What Makes a Nanobody Better Against Cytophaga Arsenate Reductase

The target is arsenate reductase from Cytophaga, and its sequence, which may be one domain of the protein, is: MPNITLFGIKNCDTMQKAFHWLDSKHIAYTFHDFKKGNLTQEDVSFWLKDLTIEEVINKKGTTWKKLSEDEKNAVSNENAAIELILKNPSLVKRPLVQMGKKHVVGFNPEQWDILFS

The binder is a nanobody of 114 residues, and its starting sequence is: QVQLVESGGGLVQAGGSLRLSCAASGSLSQYPAVGWYRQAPGKQRELVAAILWDGTTNYADSVKGRFTLSRDNAKNTVYLQMNSLKPEDTAVYYCNVADQSLYWGQGTQVTVSS

The predicted pose of the binder on its target:
Amino acid sequence: MPNITLFGIKNCDTMQKAFHWLDSKHIAYTFHDFKKGNLTQEDVSFWLKDLTIEEVINKKGTTWKKLSEDEKNAVSNENAAIELILKNPSLVKRPLVQMGKKHVVGFNPEQWDILFS
Amino acid sequence: QVQLVESGGGLVQAGGSLRLSCAASGSLSQYPAVGWYRQAPGKQRELVAAILWDGTTNYADSVKGRFTLSRDNAKNTVYLQMNSLKPEDTAVYYCNVADQSLYWGQGTQVTVSS
Repeated sequence: MPNITLFGIKNCDTMQKAFHWLDSKHIAYTFHDFKKGNLTQEDVSFWLKDLTIEEVINKKGTTWKKLSEDEKNAVSNENAAIELILKNPSLVKRPLVQMGKKHVVGFNPEQWDILFS
Repeated sequence: QVQLVESGGGLVQAGGSLRLSCAASGSLSQYPAVGWYRQAPGKQRELVAAILWDGTTNYADSVKGRFTLSRDNAKNTVYLQMNSLKPEDTAVYYCNVADQSLYWGQGTQVTVSS
């Protein structure tokens, strides 16, 4: 099993459920907290080698709804999407789970049973 | 959205073999894992075997040494070779991908007679 890194926000209900699930299964992971301000262009570029912009960006939250129409339209361009994510990490669907070069987005116990069994 | 179709089930005598197929409508390489599950009457669905994106395979203890998972990327198909079948292996067998989808197909029935 490659190393597991979870990206997200510590005090989010979904993240707490994910931490509890991993802990209850004794699965080791590293947590990258968006609130610590250390998300880099290299991190986001690496995600986008595996995931689409649509898979990464949460368009249902308040952060997305507060964006201008120009900003919303620009996310179809990868470089613009990376810049927007770095300025607004809350746009990223959470947890974003990195397992080497492969990624999954969101907490789904049935899916995670397959991945981490 | 990929569609998965299970096939290859049937009636077989104990000690016999079957090969199940999980055919996908598109590439399976985008998914982090593909799993085979089974559900016997009155029992919960259980994971039988999984193949991960890196080719790692995992098996339930009850089938280790008897079942072998393989993947044919050219055909977008995952196979479950089941040898030395026992009556306890009787179940409907399902495949699924590591995806947010919660839909299960009809599965393929395996019946092992003593």

Residues are numbered sequentially along each chain. The site on the target has three parts. One is a strand region running from Met99 to Val105, with Lys101 and Lys102 supplying positive charge. Another is the helix stretch from Gln111 to Phe116, where Ile114 and Leu115 offer greasy surface. The third is the chain start, Met1 and Pro2, with Ser117 at the far end of the chain. The starting nanobody meets this site through all three of its variable loops, CDR1, CDR2 and CDR3. In CDR1, Ser29 makes a backbone hydrogen bond to the target's Lys102, while Pro32 packs against Lys102, Val104 and Leu115. In CDR2, Trp53 lies on Lys102. In CDR3, the backbone of Ala98 bonds to Gln111. Every structure and every effect on binding described here is a structure model's estimate, plausible perhaps, but never tested at the bench. Each step starts from the incumbent, the best design so far.

Q: Is the effect of Pro32His/Asn58His on affinity positive, negative or null?

A: Negative, by prediction, so the incumbent stays. Pro32, in CDR1, covers the target's Lys102, Val104 and Leu115; Asn58, in CDR2, just reaches Ser117. With both histidines in place, the model finds no reliable placement for either residue. Histidine is more polar than proline, which may suit Val104 and Leu115 poorly, but the two replacements came together and the blame cannot be divided.

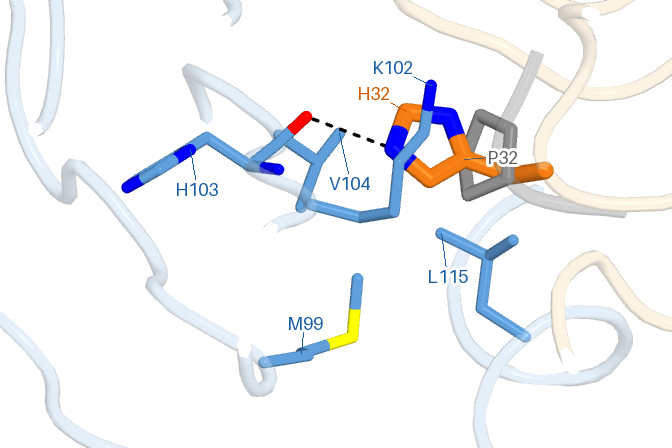
Close-up of Pro32His, with the old side chain in gray, the new one in orange and the target's Met99, Lys102, His103, Val104 and Leu115 in blue. Throughout, dashed lines are the polar contacts of just the one model drawn; some don't hold up in repeat predictions, and the text doesn't count them.

Q: How would you characterise the impact of Ala98Val on the bound state?

A: The bound state is predicted to be stabilised, and Val98 is carried forward. Ala98, in CDR3, offers the target's Gln111 only a backbone hydrogen bond. Val98 gives that up but packs on Gln111, Ile114 and Leu115, and the backbone of the neighbouring Asp99 now bonds to Gln111. The binder's Gln100 also gains a side-chain bond to the backbone of His103, while Pro32 loses its packing on Val104 and Leu115. A larger nonpolar side chain probably suits the greasy helix face.

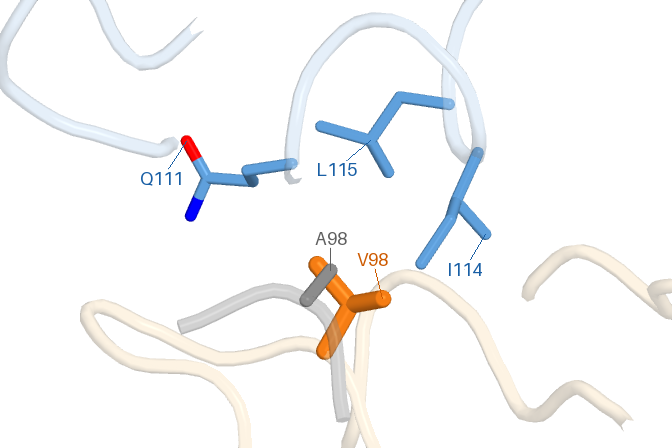
Close-up of Ala98Val beside the target's Gln111, Ile114 and Leu115.

Q: Estimate whether Asp54Ala/Asn96Asp improves, impairs or maintains binding.

A: It likely impairs binding, and by a large margin; the incumbent stands. Asp54, in CDR2, lightly touches the target's Met1 and Pro2, and Asn96, in CDR3, lightly touches Ile114. Neither replacement settles into a dependable position in the model. Asp96 would bring a charge towards nonpolar Ile114, a possible cause, but this step cannot separate it from the loss of Asp54.

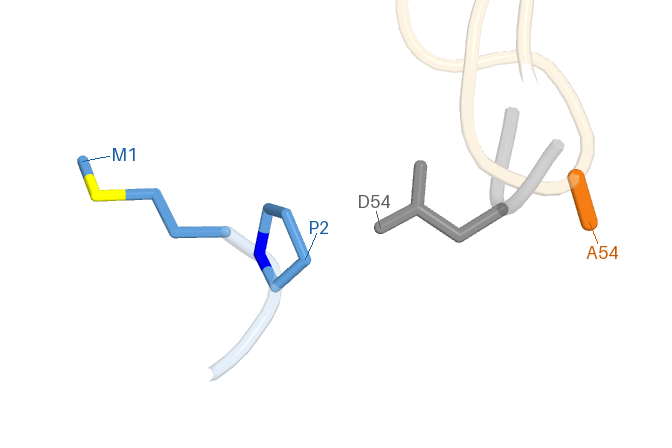
Close-up of Asp54Ala, laid onto the earlier design's pose, with the target's Met1 and Pro2.

Q: Explain what Pro32Asp does to the binding of the binder.

A: It is predicted to impair binding severely, so Pro32 remains. In the incumbent, Pro32 has slight contact with the target's Met99, His103, Val104 and Leu115. Asp32 has no trustworthy placement there. The likely reason is charge: aspartate is poorly matched to the nonpolar side chains of Met99, Val104 and Leu115, even with Lys102 nearby.

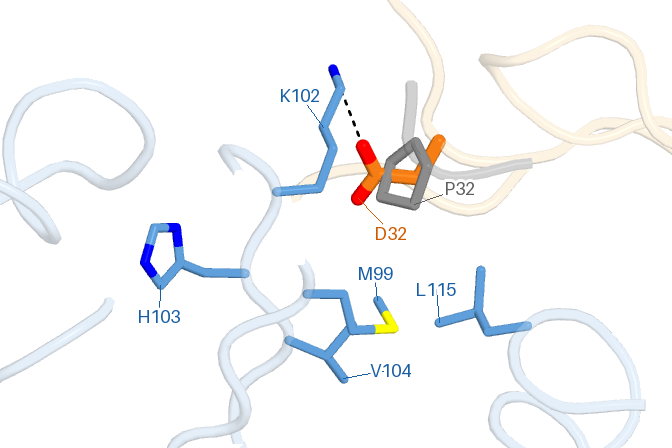
Close-up of Pro32Asp with the target's Met99, Lys102, His103, Val104 and Leu115.

Q: Is the effect of Asn58Tyr on affinity positive, negative or null?

A: Negative, and strongly so, by prediction; Asn58 is kept. This CDR2 residue only grazes the target's Ser117. The model cannot place Tyr58 with confidence, so no new contact can be read from it. Tyrosine is much larger than asparagine, and its bulk may be hard to accommodate here.

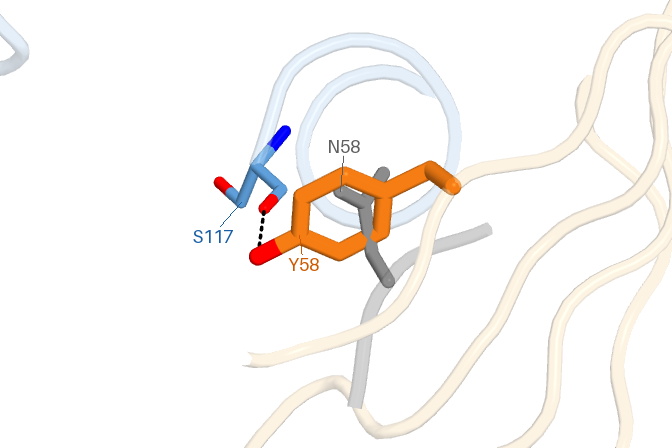
Close-up of Asn58Tyr beside the target's Ser117.

Q: How would you characterise the impact of Leu52Phe on the bound state?

A: The bound state is predicted to be strongly destabilised, and Leu52 stays. From CDR2, Leu52 makes marginal contact with the target's Ile114 and Leu115. Phe52 is also nonpolar, so it might seem a natural fit, yet the model gives it no reliable position. The contacts do not show why.

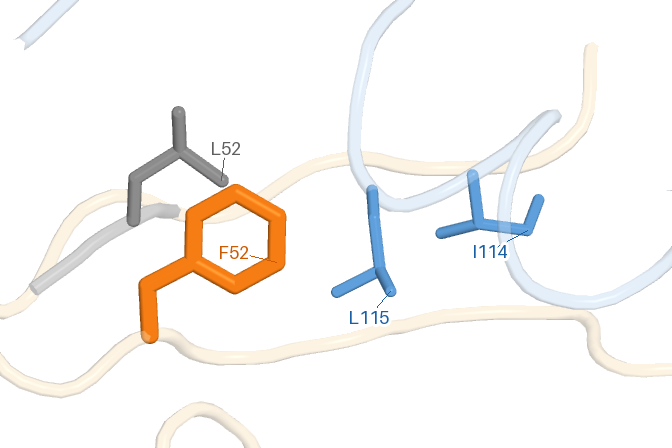
Close-up of Leu52Phe with the target's Ile114 and Leu115.

Q: Estimate whether Leu102Thr improves, impairs or maintains binding.

A: It likely impairs binding, so the incumbent is unchanged. Leu102, in CDR3, packs on the target's Glu110 and Gln111; Thr102 holds no lasting contact with the target. Around it, the binder's Gln100 exchanges side-chain bonds to the backbone of His103 and Val105 for one to the backbone of Glu55. Threonine is smaller and more polar than leucine, which probably leaves it less able to pack here.

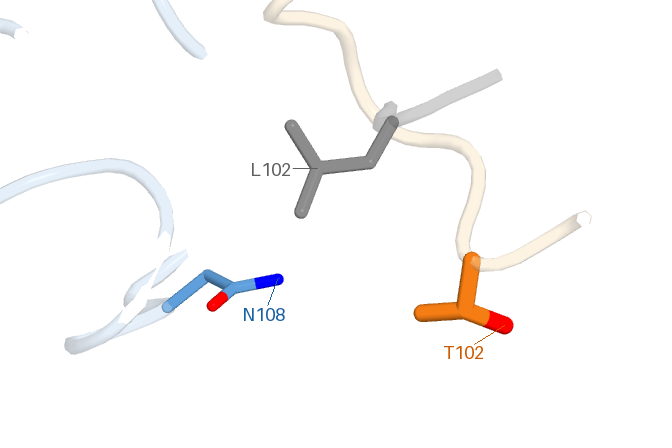
Close-up of Leu102Thr, the old binder laid onto the new pose, with the target's Asn108.

Q: Explain what Pro32Val does to the binding of the binder.

A: It is predicted to enhance binding, and Val32 joins the incumbent. Where Pro32 has only light contact with Met99, His103, Val104 and Leu115 of the target, Val32 packs firmly on Val104 and Leu115. The binder's Gln100 loses its packing on Val104 in exchange. A nonpolar side chain appears to fit this part of the target, where aspartate at the same position does badly.

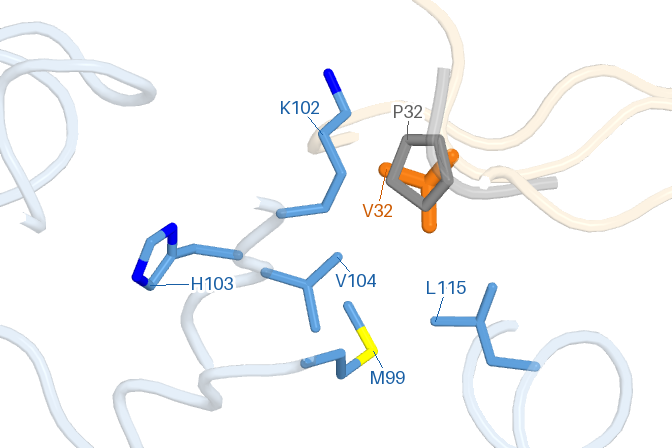
Close-up of Pro32Val with the target's Met99, Lys102, His103, Val104 and Leu115.

Q: Is the effect of Tyr31Glu/Trp53Phe on affinity positive, negative or null?

A: Negative, by a wide margin in the prediction; both original residues stay. Tyr31, in CDR1, brushes the target's Lys102, and Trp53, in CDR2, packs on Pro2, Met99 and Lys102. A glutamate near a lysine looks attractive on charge alone, but neither new residue finds a dependable position. Phenylalanine has less surface than tryptophan to cover those neighbours, which may contribute, though the pair cannot be untangled.

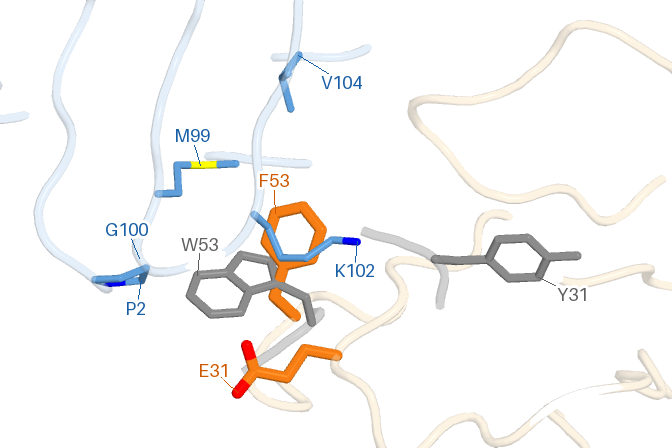
Close-up of Trp53Phe and Tyr31Glu with the target's Pro2, Met99, Gly100, Lys102 and Val104.

Q: How would you characterise the impact of Tyr31Gln/Ala33Val/Leu102Thr on the bound state?

A: The bound state is predicted to be strongly destabilised, and none of the three is kept. Tyr31 touches the target's Lys102 and Ala33 touches Ile114 and Leu115, both weakly, while Leu102 packs on Glu110 and Gln111. All three replacements lack a reliable placement. Leu102Thr alone is already predicted to be harmful in an earlier incumbent, so it may contribute here; the shares of the other two are unknown.

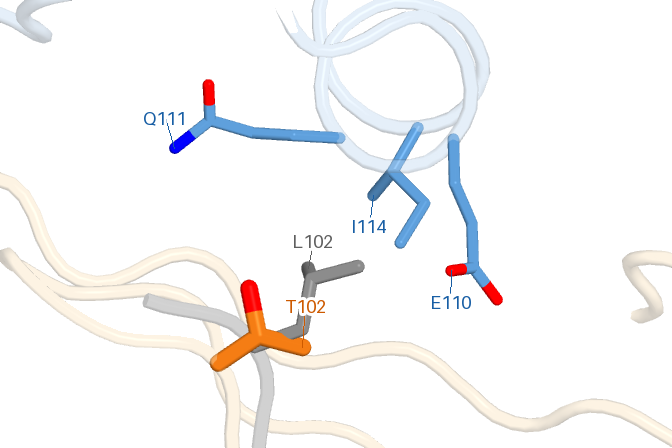
Close-up of Leu102Thr, laid onto the earlier design's pose, with the target's Glu110, Gln111 and Ile114.

Q: Estimate whether Leu52Tyr/Trp53Tyr improves, impairs or maintains binding.

A: It likely improves binding, and both tyrosines enter the incumbent. Leu52 has only faint contact with the target's Ile114 and Leu115; Tyr52 packs on Met1, Pro2 and Met99, and its side chain bonds to the backbone of Leu115. Tyr53 keeps Trp53's packing on Pro2, Met99 and Lys102, adds Lys101, and bonds to the backbone of Met99 and Lys101. Tyrosine can both pack and hydrogen bond, which probably helps, though the two changes are not tested apart.

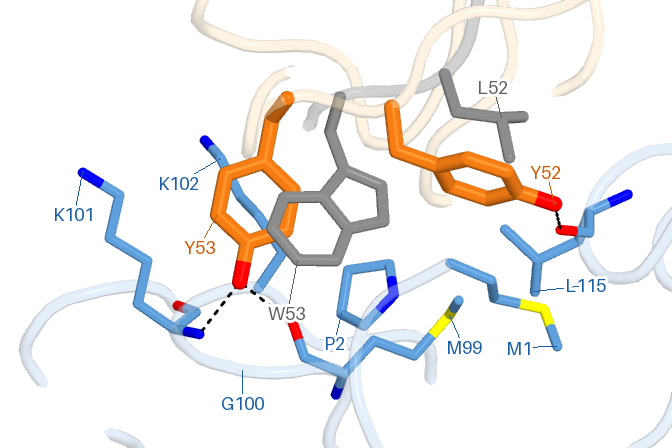
Close-up of Trp53Tyr and Leu52Tyr with the target's Met1, Pro2, Met99, Gly100, Lys101, Lys102 and Leu115.

Q: Explain what Tyr52Gly/Asp54Ser does to the binding of the binder.

A: It is predicted to impair binding, so Tyr52 and Asp54 remain. Gly52 keeps only slight contact with the target's Ile114, Leu115 and Ser117, losing the packing on Met1, Pro2 and Met99 and the bond to Leu115. Ser54 packs on Met1 where Asp54 packs on Pro2. The whole pose shifts, and the binder's Leu47 loses Ser117. Glycine has no side chain with which to replace tyrosine's contacts, a likely factor, though Asp54Ser may matter too.

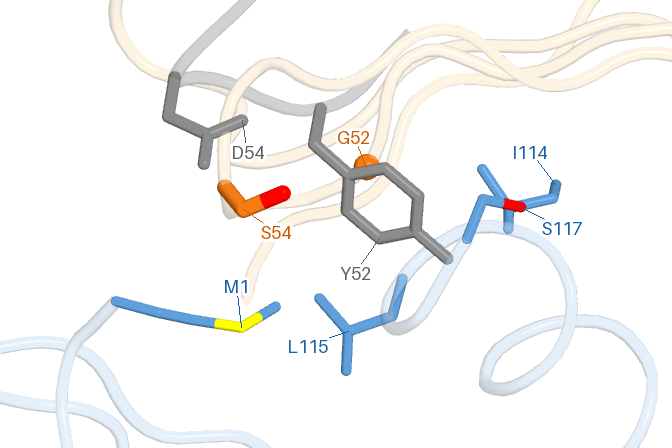
Close-up of Tyr52Gly and Asp54Ser, the old binder laid onto the new pose, with the target's Met1, Ile114, Leu115 and Ser117.

Q: Is the effect of Asn96Thr on affinity positive, negative or null?

A: Negative, and heavily so, by prediction; Asn96 stays. In CDR3, both Asn96 and Thr96 touch the target's Ile114 only lightly. Elsewhere the binder's Arg45 even gains a salt bridge with Glu110, while Tyr37 and Leu47 lose their contacts with Ser117 and Tyr52 loses Pro2. These mixed changes do not account for so large a drop.

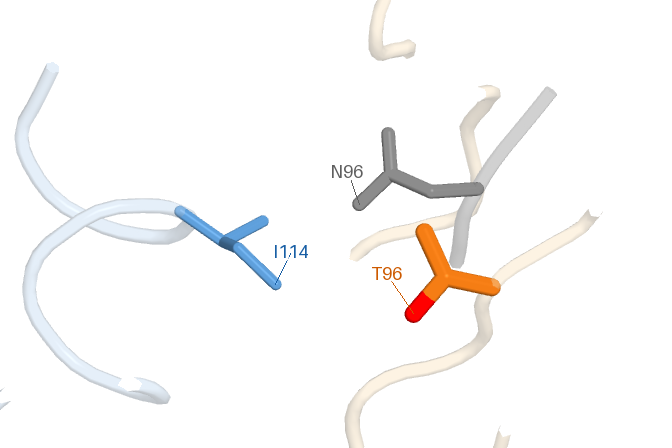
Close-up of Asn96Thr beside the target's Ile114.

Q: How would you characterise the impact of Val32Ala/Asp54Gln/Asp99Glu on the bound state?

A: The bound state is predicted to be strongly destabilised, and the incumbent holds. Val32 packs on the target's Met99, Lys102 and Leu115; Ala32 keeps only Lys102. Gln54 has weaker contact with Pro2 than Asp54 does. Glu99 retains the backbone bond to Gln111 but sits close to Glu55, where like charges should repel. Any of the three could be responsible.

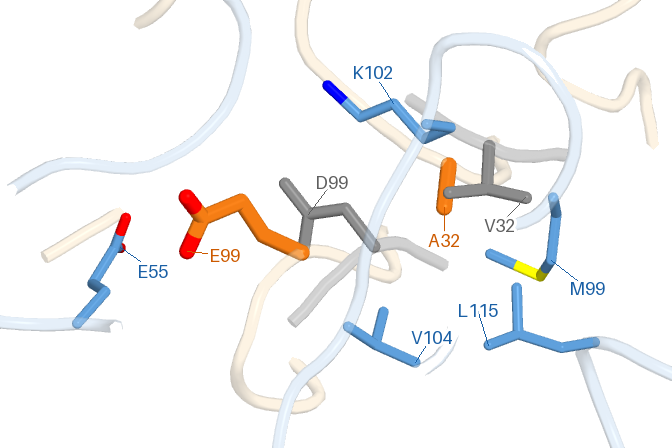
Close-up of Val32Ala and Asp99Glu with the target's Glu55, Met99, Lys102, Val104 and Leu115.

Q: Estimate whether Tyr31Lys/Tyr52Leu/Tyr53Phe improves, impairs or maintains binding.

A: It likely impairs binding, and badly, so the tyrosines stay. Tyr31 has no stable contact in the incumbent, whereas Lys31 makes a backbone bond to the target's Lys102. Leu52 packs on Ile114 and Leu115, and Phe53 on Lys102 and Leu115, but the side-chain bonds to the backbone of Leu115, Met99 and Lys101 are gone. Leucine and phenylalanine side chains cannot form such bonds, a probable part of the loss. The pose shifts too, and the three effects remain mixed.

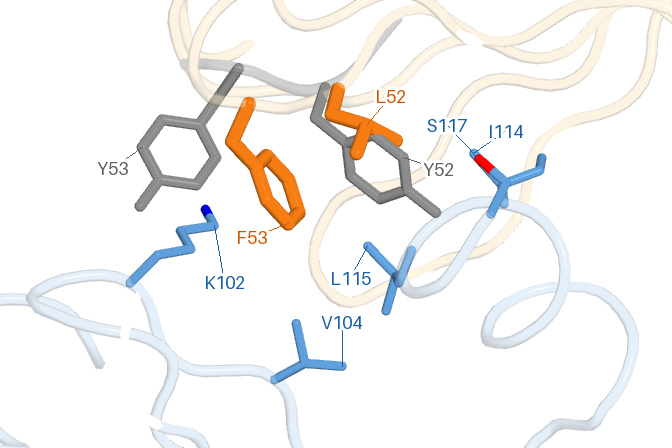
Close-up of Tyr53Phe and Tyr52Leu, the old binder laid onto the new pose, with the target's Lys102, Val104, Ile114, Leu115 and Ser117.

Q: Explain what Gln30Asp/Asp99Gly/Leu102Val does to the binding of the binder.

A: It is predicted to enhance binding, and all three replacements are carried forward. In CDR1, Gln30 gives up a backbone bond to the target's Lys102, leaving Asp30 with slight contact there. In CDR3, Gly99 keeps the backbone bond to Gln111, which needs no side chain. Val102 packs on Gln111 as well as Ile114, and the binder's Tyr52 gains a bond to the backbone of Ser117. Which replacement brings the benefit is not resolved.

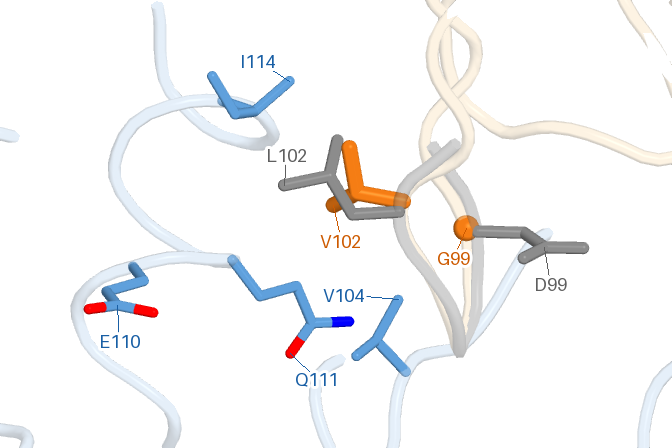
Close-up of Leu102Val and Asp99Gly with the target's Val104, Glu110, Gln111 and Ile114.

Q: Is the effect of Asp54Ile on affinity positive, negative or null?

A: Negative, and by a large amount, in the prediction; Asp54 is retained. Ile54 actually touches more of the target, packing on Pro2, Met99 and Phe116 where Asp54 packs on Pro2 alone. Meanwhile the binder's Tyr37 loses Ile114 and Ser117, and Leu47 loses Ser117. Those losses may offset the local gain, but the contacts do not fully explain the size of the fall.

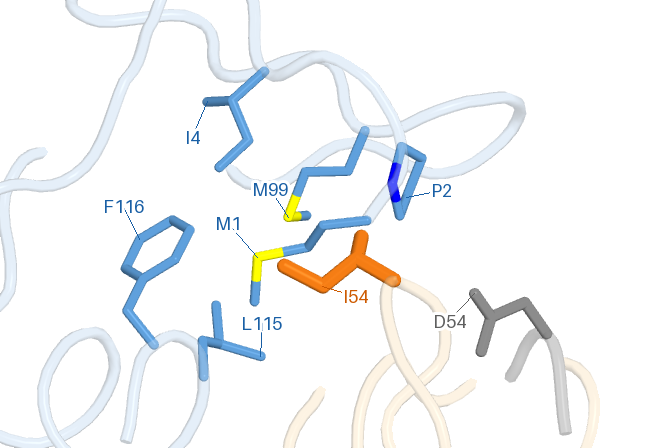
Close-up of Asp54Ile, the old binder laid onto the new pose, with the target's Met1, Pro2, Ile4, Met99, Leu115 and Phe116.

The best design overall is the incumbent that carries Asp30, Val32, Tyr52, Tyr53, Val98, Gly99 and Val102, and it is predicted to bind far better than the starting nanobody. Its sequence is: QVQLVESGGGLVQAGGSLRLSCAASGSLSDYVAVGWYRQAPGKQRELVAAIYYDGTTNYADSVKGRFTLSRDNAKNTVYLQMNSLKPEDTAVYYCNVVGQSVYWGQGTQVTVSS

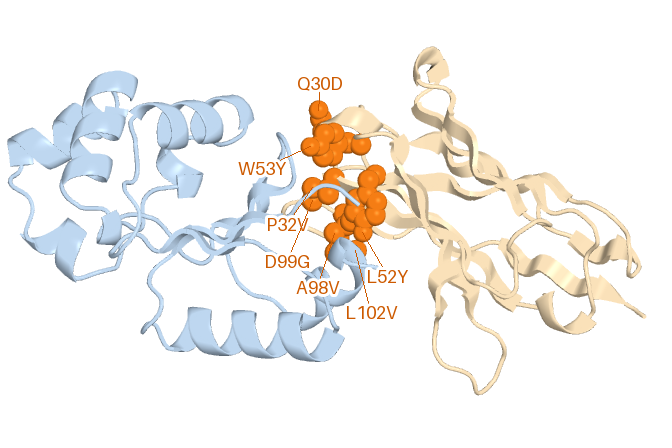
The whole final complex, with the target in pale blue, the binder in pale orange and the side chains that differ from the start as orange spheres.

What, then, does this target want from a binder? In CDR1, the predictions favor a compact nonpolar residue at position 32, against the target's Met99, Lys102 and Leu115. Valine does well there and aspartate badly; histidine and alanine also appear in losing steps, but only alongside other changes. In CDR2, they favor tyrosine at 52 and 53, able to pack around Met1, Pro2 and Met99 while bonding to the target's backbone. Phenylalanine at 52 fails alone in an earlier design, and every later step that removes these tyrosines loses, always in company.

Asp54 and Asn58 are best left alone: isoleucine at 54 and tyrosine at 58 each fail singly. In the final model, Asn58 bonds through its side chain to the backbone of Ser117. Asn96, in CDR3, also deserves caution, since threonine there fails for reasons the contacts do not reveal.

Along the helix, the predictions favor valine at 98, packed on Ile114 and Leu115. A nonpolar residue suits 102, where threonine alone is harmful and valine arrives in a winning set. Position 99 mainly supplies a backbone bond to Gln111, so glycine is tolerated, while glutamate risks repulsion from Glu55. The broad lesson is to match greasy surface with modest nonpolar side chains, use tyrosine where backbone bonds are within reach, and avoid assuming that more contact, or an opposite charge near a lysine, is enough.